# Mutating a minibinder against a clostridial DNA-binding protein

The target was a bacterial DNA-binding protein from Clostridia, or possibly one domain of it: MLTKEIINETAKRMGCYRKDARELLLQHFVSVLTEAAVRGEKVHLAGLGTFYPARSRKPRKDGIRQTVLKFKAAKPLLRRINPNDGGELK

The starting design was a minibinder of 92 residues: SKLKKIVKKLIRQLEKLNKKVGEKVEKVKDKEIKKSGRRVLKIVARIIRYQQKKVSSSDSKKELIDMIFGLRIALWILQAFYQFLKKNDKNQ

The predicted pose of the binder on its target:
């Protein structure tokens, strides 16, 4: 799903113009997430999960381990993604 | 209906949060952040009015479910912005 499609669906469900949904999502929401990440802060979104900074496992060519942004899905979301954990197709 | 009650509850939550965010926005010293906050409040206020009107006339389960997801997304965005404003306030 591309950014344009996300904006269109969000606008439909919120009941707003596409330009307003684009502004909320890109100018006010994404920037807040990215600024929090730059500050080393976690961002928890109820029902979705947590974005958090972490050190990369492998250092870069300069020997320095980068800070990367990771995401941990909330358990309720994981249960929806995996509605039958016993449905292991093994 | 049960779905209408959930929609109305989410609208009330969004209204309360928008009021709290509005109080913070008016105390912001940074002109660009205050301008952004006022735009967010305006868009959210329009969403609230739309949802209030639509919930009163809606008989569709699918439509009500879509409204619930839309309100949840609006709450996430406004919650994140509120956290940002609180952090900015401590750093002023």
């Amino acid at each position: 799903m591309l950014t344009k499609e996300i904006i269109n669906e969000t606008a439909k469900r919120m009941g707003c113009y596409r330009k307003d949904a684009r502004e909320l999502l890109l100018q006010h929401f994404v920037s807040v997430l990215t600024e929090a990440a730059v500050r080393g802060e976690k961002v928890h979104l109820a029902g979705l999960g947590t974005f958090y900074p972490a050190r990369s496992r492998k250092p870069r060519k300069d020997g320095i381990r980068q800070t990367v942004l990771k995401f941990k899905a909330a358990k309720p979301l994981l249960r929806r993604i995996n509605p039958n954990d016993g449905g292991e197709l093994k | 209906s049960k779905l209408k009650k959930i929609v109305k509850k989410l609208i009330r939550q969004l209204e309360k949060l928008n009021k709290k965010v509005g109080e913070k926005v008016e105390k912001v010293k940074d002109k660009e952040i205050k301008k952004s906050g006022r735009r967010v409040l305006k868009i959210v206020a329009r969403i609230i009015r739309y949802q209030q009107k639509k919930v009163s006339s809606s008989d569709s389960k699918k439509e009500l479910i879509d409204m619930i997801f839309g309100l949840r997304i609006a709450l996430w965005i406004l919650q994140a912005f509120y956290q940002f404003l609180k952090k900015n306030d401590k750093n002023q």

The site combined a hydrophobic patch (target Met14, Leu24, Leu25, Phe29 and Val32, all in helices) with the charged target residues Arg13, Asp20 and Glu23. Beside it, the target's Glu41 to Leu48 formed a stretch of loop and strand. The binder's second helix lay along the Arg13 to His28 region, while its third covered the hydrophobic patch and reached the strand.

All structures and binding effects described here were computed, and none was measured. Mutations always refer to the binder. Each variant was built on the template, meaning the best design so far, and replaced it only if predicted to be better.

## I43L and F84H

The combination of I43L and F84H was predicted to strengthen binding. In the second helix, Leu43 lay against target Asp20, Glu23 and Leu24, just as isoleucine had. In the third, His84 took over the phenylalanine's contact with target Val32. Binder Gln83 gained a hydrogen bond to the backbone of target Lys42, while binder Ile77 lost touch with target Leu25. A subtly better fit was plausible, but neither mutation could be credited alone. This variant became the template.

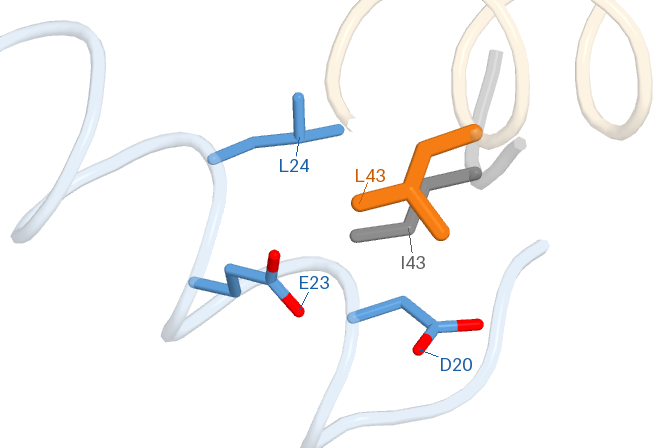
I43L beside target Asp20, Glu23 and Leu24, with the old side chain in gray, the new one in orange and target residues in blue. Dashes in these pictures mark polar contacts in a single prediction; some don't hold up in repeat predictions, and the text doesn't count them.

## V40Y and Q83E

V40Y with Q83E was predicted to be severely damaging, and the binder could no longer be placed reliably. Binder Val40 had rested against target Leu24 and His28, where a tyrosine ring may have been too bulky. Binder Gln83 had touched target Val43 and bonded to the Lys42 backbone; glutamate added a charge and removed the amide's hydrogen-bond donor. Either change could have been responsible.

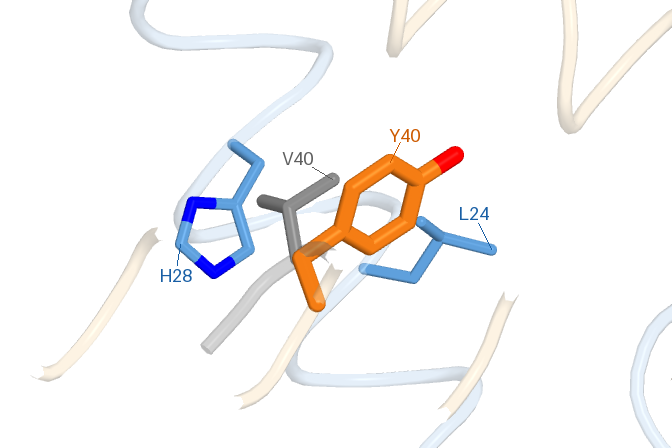
V40Y with target Leu24 and His28.

## I73Q and Q79W

A large loss of binding was predicted for I73Q and Q79W. Binder Ile73 had leaned on target Thr10, which the more polar glutamine only grazed. Binder Gln79 had hydrogen-bonded to the backbone of target Ala46, whereas tryptophan found no lasting partner. The bond from binder Gln83 to target Lys42 also disappeared, suggesting a looser hold along the third helix.

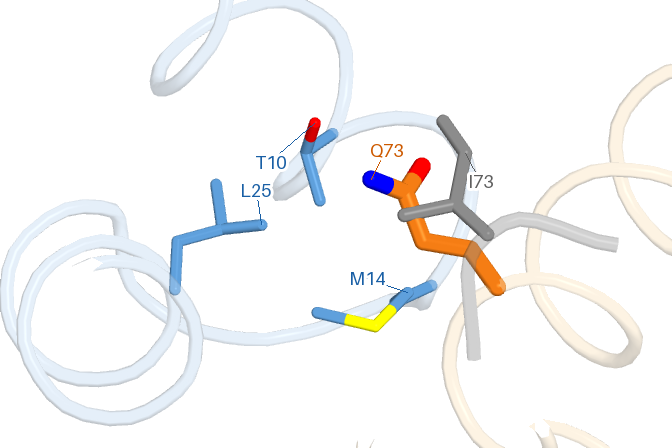
I73Q with target Thr10, Met14 and Leu25.

## Y50H and I73N

Together, Y50H and I73N were predicted to weaken binding. His50 still covered target Gly15, though with a smaller ring, and Asn73 contacted target Met14 instead of Thr10. Binder Phe69 and Ile77 picked up target Arg13 and Leu25 respectively, but binder Gln83 lost its bond to target Lys42. As in the previous variant, an amide may have been a poor substitute for the hydrophobic Ile73.

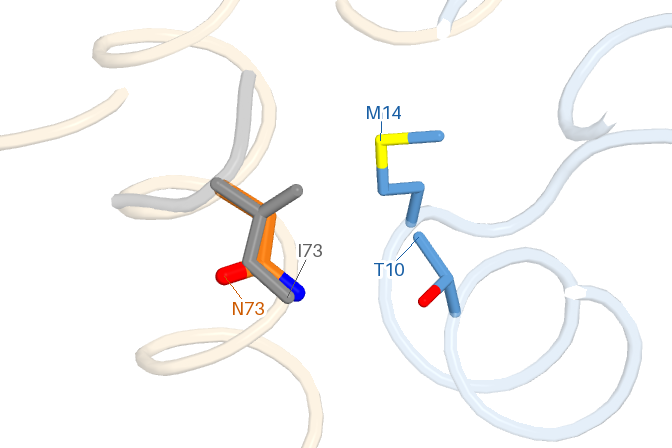
I73N with target Thr10 and Met14.

## A80V and K87Y

A80V and K87Y were predicted to be tolerated, without improving on the template. Val80 kept alanine's contact with target Phe29 and also reached Val32. Tyr87 lay against target Arg39 and Glu41 but gave up lysine's salt bridge to Glu41. Extra packing may have offset the lost charge pair, or both changes may have mattered little.

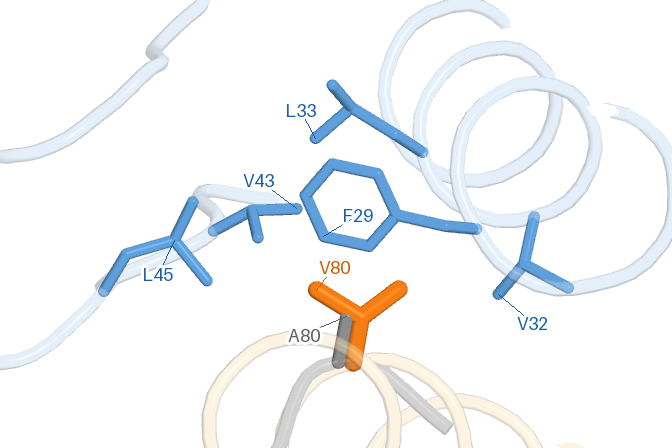
A80V among target Phe29, Val32, Leu33, Val43 and Leu45.

## R39F and Y50L

With R39F and Y50L, predicted binding fell sharply, and no dependable arrangement of the complex emerged. Binder Arg39 had formed salt bridges with target Asp20 and Glu23, which phenylalanine could not do. Leucine also removed the flat ring that binder Tyr50 had laid over target Gly15. The second helix had probably lost support at both places.

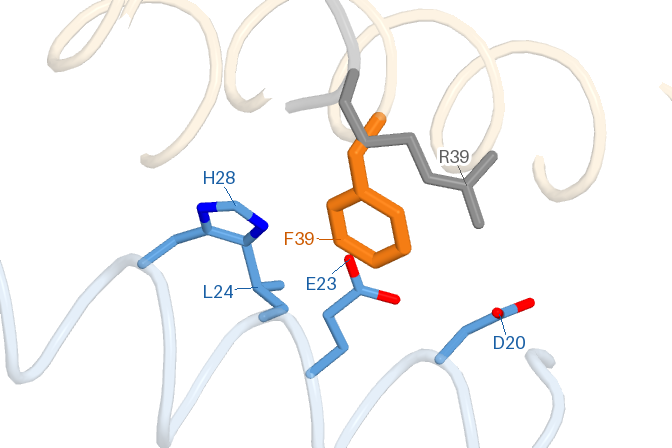
R39F with target Asp20, Glu23, Leu24 and His28.

## I77V and K87V

The variant carrying I77V and K87V was predicted to bind more weakly. Val77 still met target Leu24 and Phe29, but with one carbon fewer it presumably filled the space less well. Val87 touched target Arg39 and lost lysine's packing and salt bridge with target Glu41, leaving that acid without a partner at this position.

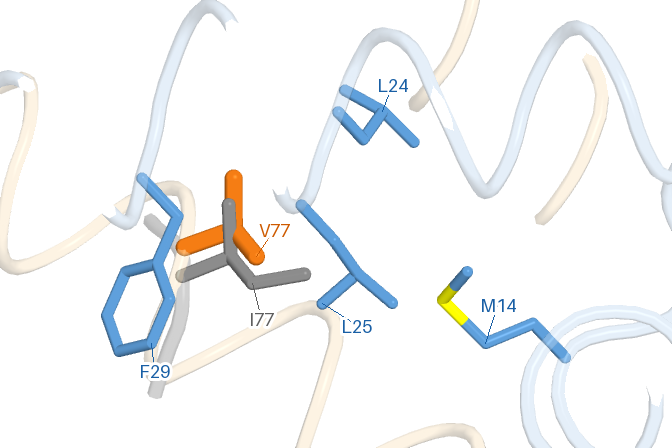
I77V with target Met14, Leu24, Leu25 and Phe29.

## L43Q and Y50F

L43Q plus Y50F was predicted to be damaging. Gln43 made new hydrogen bonds to target Asp20 and Glu23 and still touched Leu24, while Phe50 stayed over target Gly15. Elsewhere, binder Arg39 and Lys87 came near the like-charged target Lys19 and Arg39 respectively, and binder Trp76 lost target Leu45. Hydrogen bonds must repay the cost of stripping water from polar groups, which may explain why the new ones brought no net benefit.

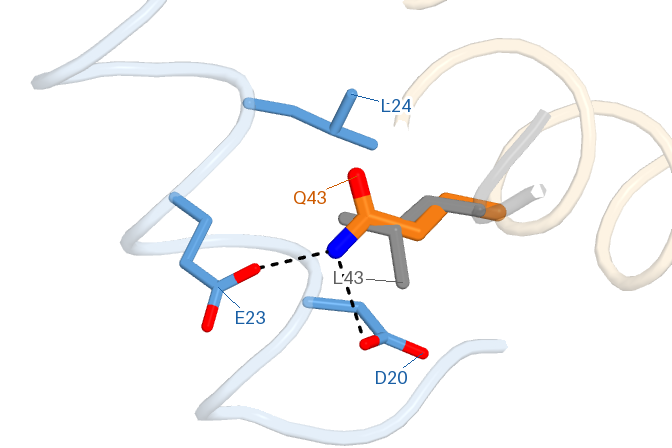
L43Q with target Asp20, Glu23 and Leu24.

## F69D and K87S

F69D and K87S were predicted to be advantageous. Binder Phe69 had only brushed target Arg13 and Arg80, whereas Asp69 formed a salt bridge with Arg13. Ser87 replaced lysine's salt bridge to target Glu41 with a hydrogen bond, also removing a positive charge from the vicinity of target Arg39. Better charge matching at both sites was a reasonable explanation, although their shares could not be separated and binder Gln83 lost its bond to target Lys42. Both mutations joined I43L and F84H in the template.

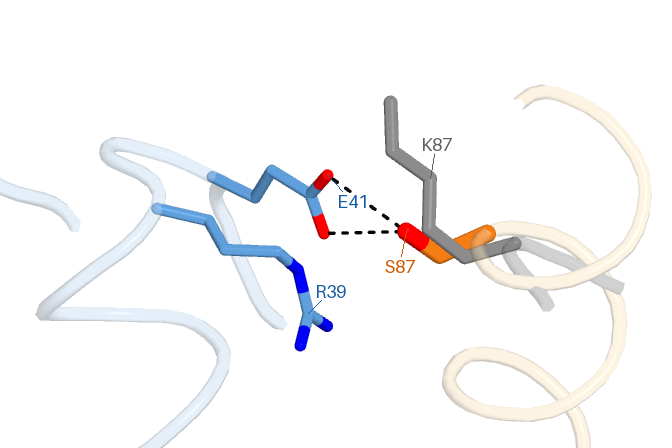
K87S with target Arg39 and Glu41.

## V40S and I65E

Pairing V40S with I65E was predicted to weaken binding greatly. Ser40 hydrogen-bonded to target His28 but left the neighboring Leu24, which valine had covered. Binder position 65 stayed off the target with either residue. A few contacts appeared elsewhere, including a hydrogen bond from binder Ser36 to target Gln27, while binder Trp76 lost target Leu45. Reduced hydrophobic character at position 40 was the more direct explanation, though an effect of Glu65 on the binder's fold remained possible.

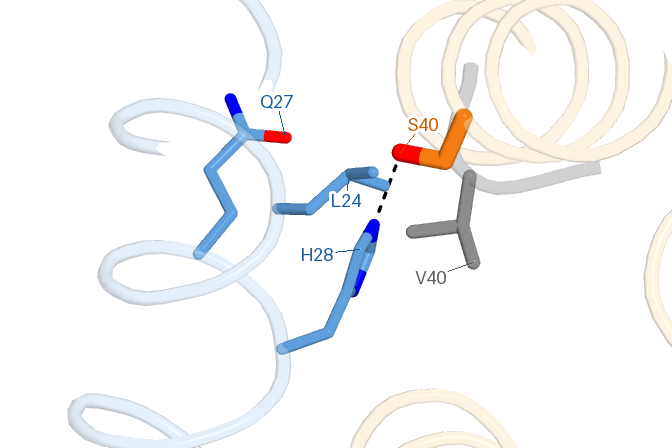
V40S with target Leu24, Gln27 and His28.

## A74T and Q83R

A74T and Q83R proved strongly damaging in the prediction. Thr74, like alanine, scarcely reached target Met14. Binder Gln83 had by now been touching target Val43 and bonding to the His44 backbone, and arginine kept neither interaction. Binder Trp76 also lost target Ala46 and Leu48, and binder Ser87 lost target Glu41. These scattered losses suggested that the third helix had shifted away from the strand region.

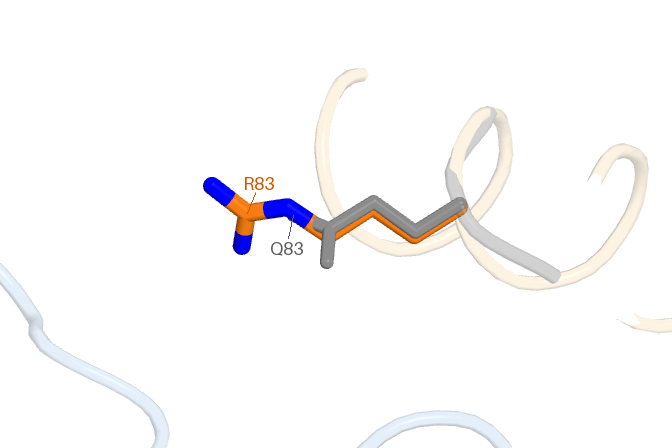
Q83R with the old binder laid onto the new pose, and no target residue close enough to be drawn.

## E23R and Q51H

Predicted binding was essentially unchanged by E23R and Q51H. Binder position 23 belonged to the first helix and did not engage the target with either charge. His51 exchanged glutamine's hydrogen bonds to the backbone of target Arg13 and Met14 for packing against Met14. Binder Val40 and Ile47 slipped from target Leu24 and Cys16 respectively, at little apparent cost.

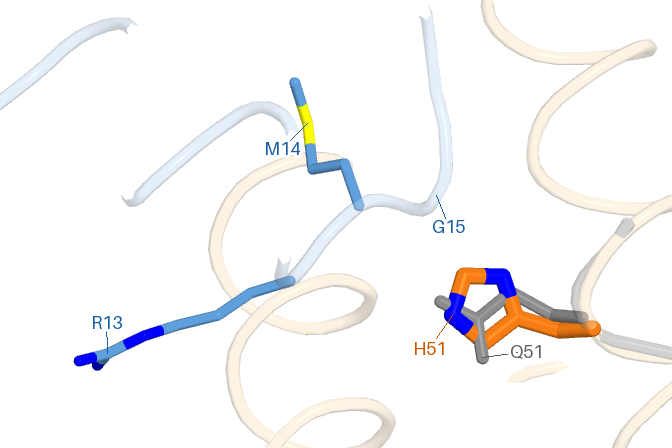
Q51H with target Arg13, Met14 and Gly15.

## K8R and Q51H

K8R with Q51H was likewise predicted to be tolerated. Binder position 8, also in the first helix, remained clear of the target. His51 again rested on target Met14, and binder Ile47 again lost target Cys16. The repeated result suggested that the backbone hydrogen bonds of binder Gln51 were replaceable.

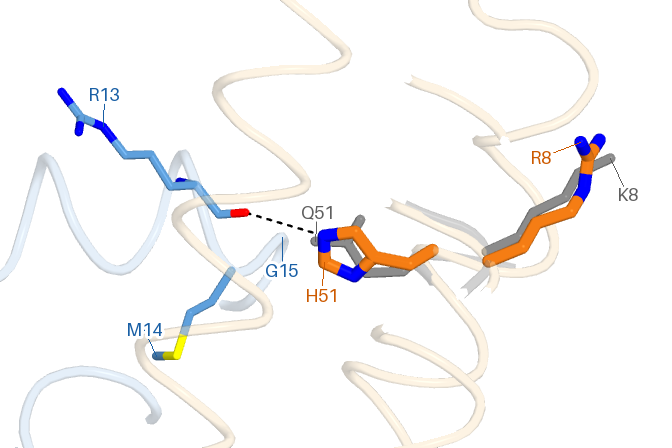
Q51H, in the variant also carrying K8R, with target Arg13, Met14 and Gly15.

## I47F and A74L

Introducing I47F and A74L was predicted to weaken binding substantially. Phe47 kept isoleucine's contact with target Met14 but lost Cys16, and Leu74 now pressed on Met14 as well. Binder Gln51 and Asp66 both lost target Arg13, and binder Leu43 lost target Glu23. Two larger side chains converging on one methionine may have crowded the interface and pushed their neighbors away.

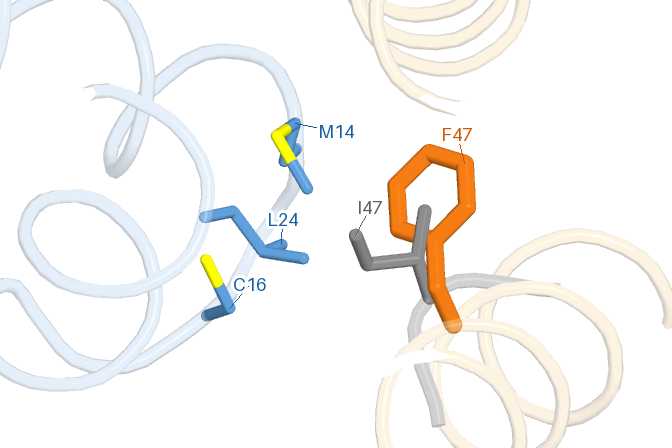
I47F with target Met14, Cys16 and Leu24.

## W76M and Q83N

The predicted effect of W76M and Q83N was neutral. Binder Trp76 had contacted target Leu45 and Leu48 and hydrogen-bonded to the Ala46 backbone. The flexible, hydrophobic Met76 kept Leu45 and reached target Phe29 instead, perhaps compensating. Asn83 did not retain glutamine's contacts with the target strand, and binder Arg39 lost its bridge to target Asp20. The contacts did not fully explain why so little changed overall.

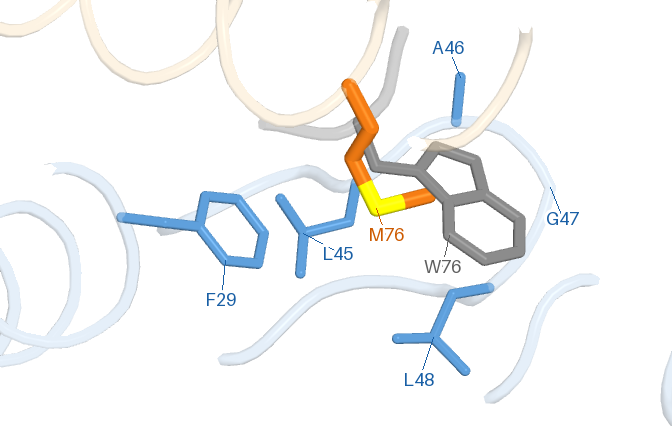
W76M with target Phe29, Leu45, Ala46, Gly47 and Leu48.

## D66S and G70D

D66S combined with G70D was predicted to be highly damaging, leaving the binder's position uncertain. Binder Asp66 had lain against target Arg13, and serine removed a favorable charge there. Binder Gly70 had skimmed target Arg13 and Met14. A glycine facing the target lets a helix approach closely, so aspartate may not have fitted, despite the nearby positive charge.

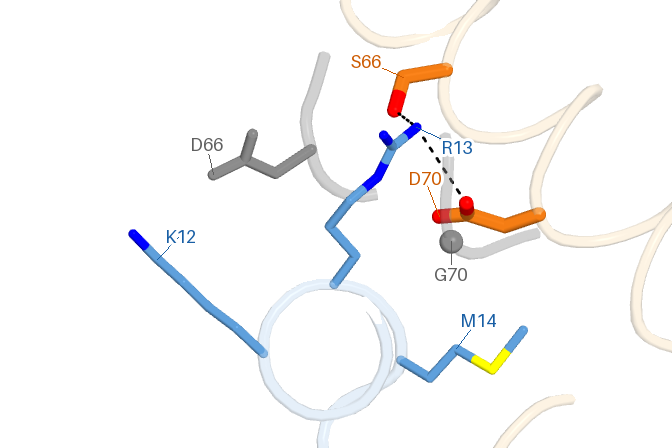
G70D and D66S with target Lys12, Arg13 and Met14.

## V40P and I47V

V40P and I47V made little difference to predicted binding. Pro40 kept valine's contact with target His28 but not Leu24, and Val47 kept isoleucine's contact with target Met14 but not Cys16. Binder Arg39 lost its bridge to target Asp20. Serine at position 40 had also lost target Leu24, so compact, nonpolar character may have mattered more than that particular contact. Proline usually strains a helix, however, so this tolerance deserved caution.

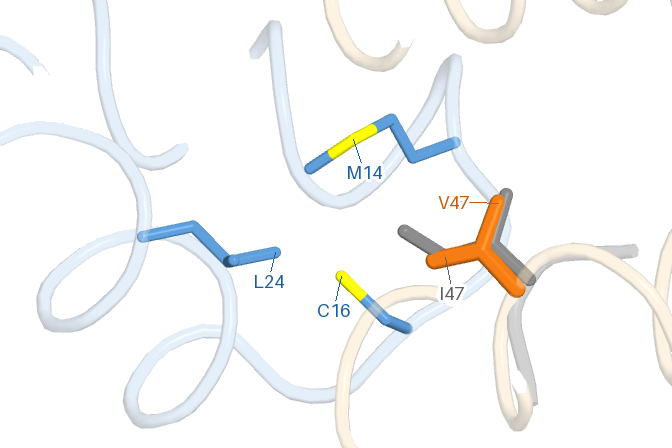
I47V with target Met14, Cys16 and Leu24.

## K9R and K53R

The mutations K9R and K53R were predicted to be tolerated. Both preserved a positive charge, and neither binder position engaged the target before or after. Binder Gln83 regained its hydrogen bond to the backbone of target Lys42, without an appreciable overall gain.

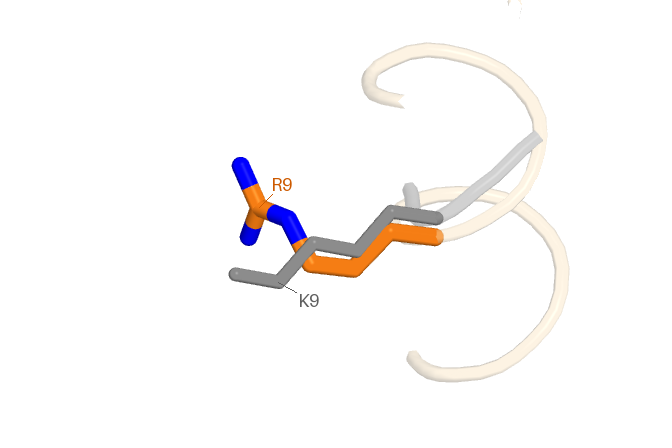
K9R, with no target residue close enough to be drawn.

## L43K and S87R

L43K and S87R were predicted to weaken binding. Lys43 retained leucine's contacts and added salt bridges to target Asp20 and Glu23. However, binder Arg39 lost its bridge to Asp20, suggesting that the two basic residues competed. Arg87 gave up serine's hydrogen bond to target Glu41 and sat against target Arg39, where repulsion was likely.

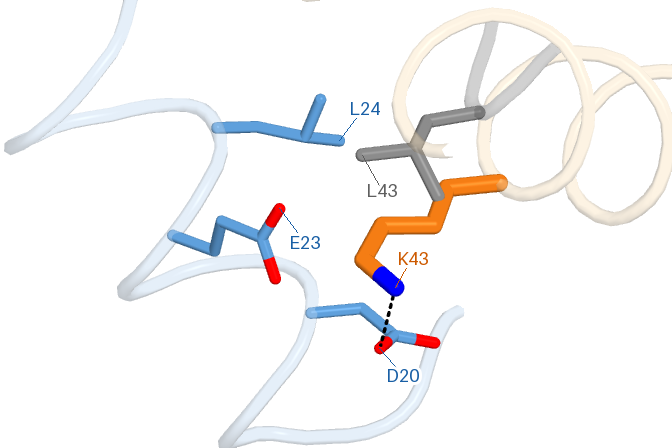
L43K with target Asp20, Glu23 and Leu24.

## The final design

The best design overall carried I43L, F84H, F69D and K87S. It was predicted to bind far better than the starting design, and its interface was modelled with confidence.

Its sequence was: SKLKKIVKKLIRQLEKLNKKVGEKVEKVKDKEIKKSGRRVLKLVARIIRYQQKKVSSSDSKKELIDMIDGLRIALWILQAFYQHLKSNDKNQ

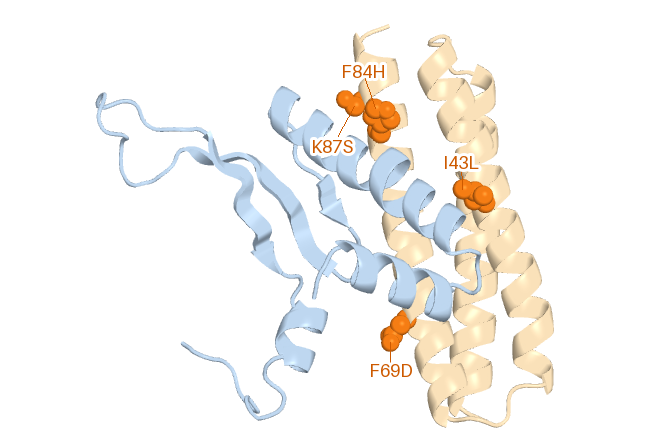
The whole final complex, with the target in pale blue, the binder in pale orange and the side chains that differ from the start as orange spheres.

## What this target wants from a binder

Because mutations came in pairs, these preferences are inferences. On the binder's second helix, the predictions favored Arg39 facing target Asp20 and Glu23, with binder Arg46 also bridging to Asp20. They favored nonpolar side chains of modest size at binder positions 40, 43 and 47, over target Leu24, His28 and Met14. Tyrosine was preferred at binder position 50, over target Gly15, while position 51 accepted glutamine or histidine.

On the third helix, the predictions favored aspartates at binder positions 66 and 69 near target Arg13, very small residues at 70 and 74, and isoleucines at 73 and 77 against target Thr10, Leu24 and Phe29. Binder position 76 accepted tryptophan or methionine beside target Leu45, and position 80 accepted alanine or valine against target Phe29. Uncharged polar binder residues suited the far end: Gln79 by target Ala46, glutamine or asparagine at 83, His84 on target Val32 and Ser87 bonded to target Glu41.

The predictions argued against added bulk around target Met14, tyrosine or serine at binder position 40, polar replacements at 43 and 73, either charge at 83, and arginine facing the target's own Arg39. New hydrogen bonds and salt bridges were not enough in themselves, and were best judged alongside the contacts they displaced.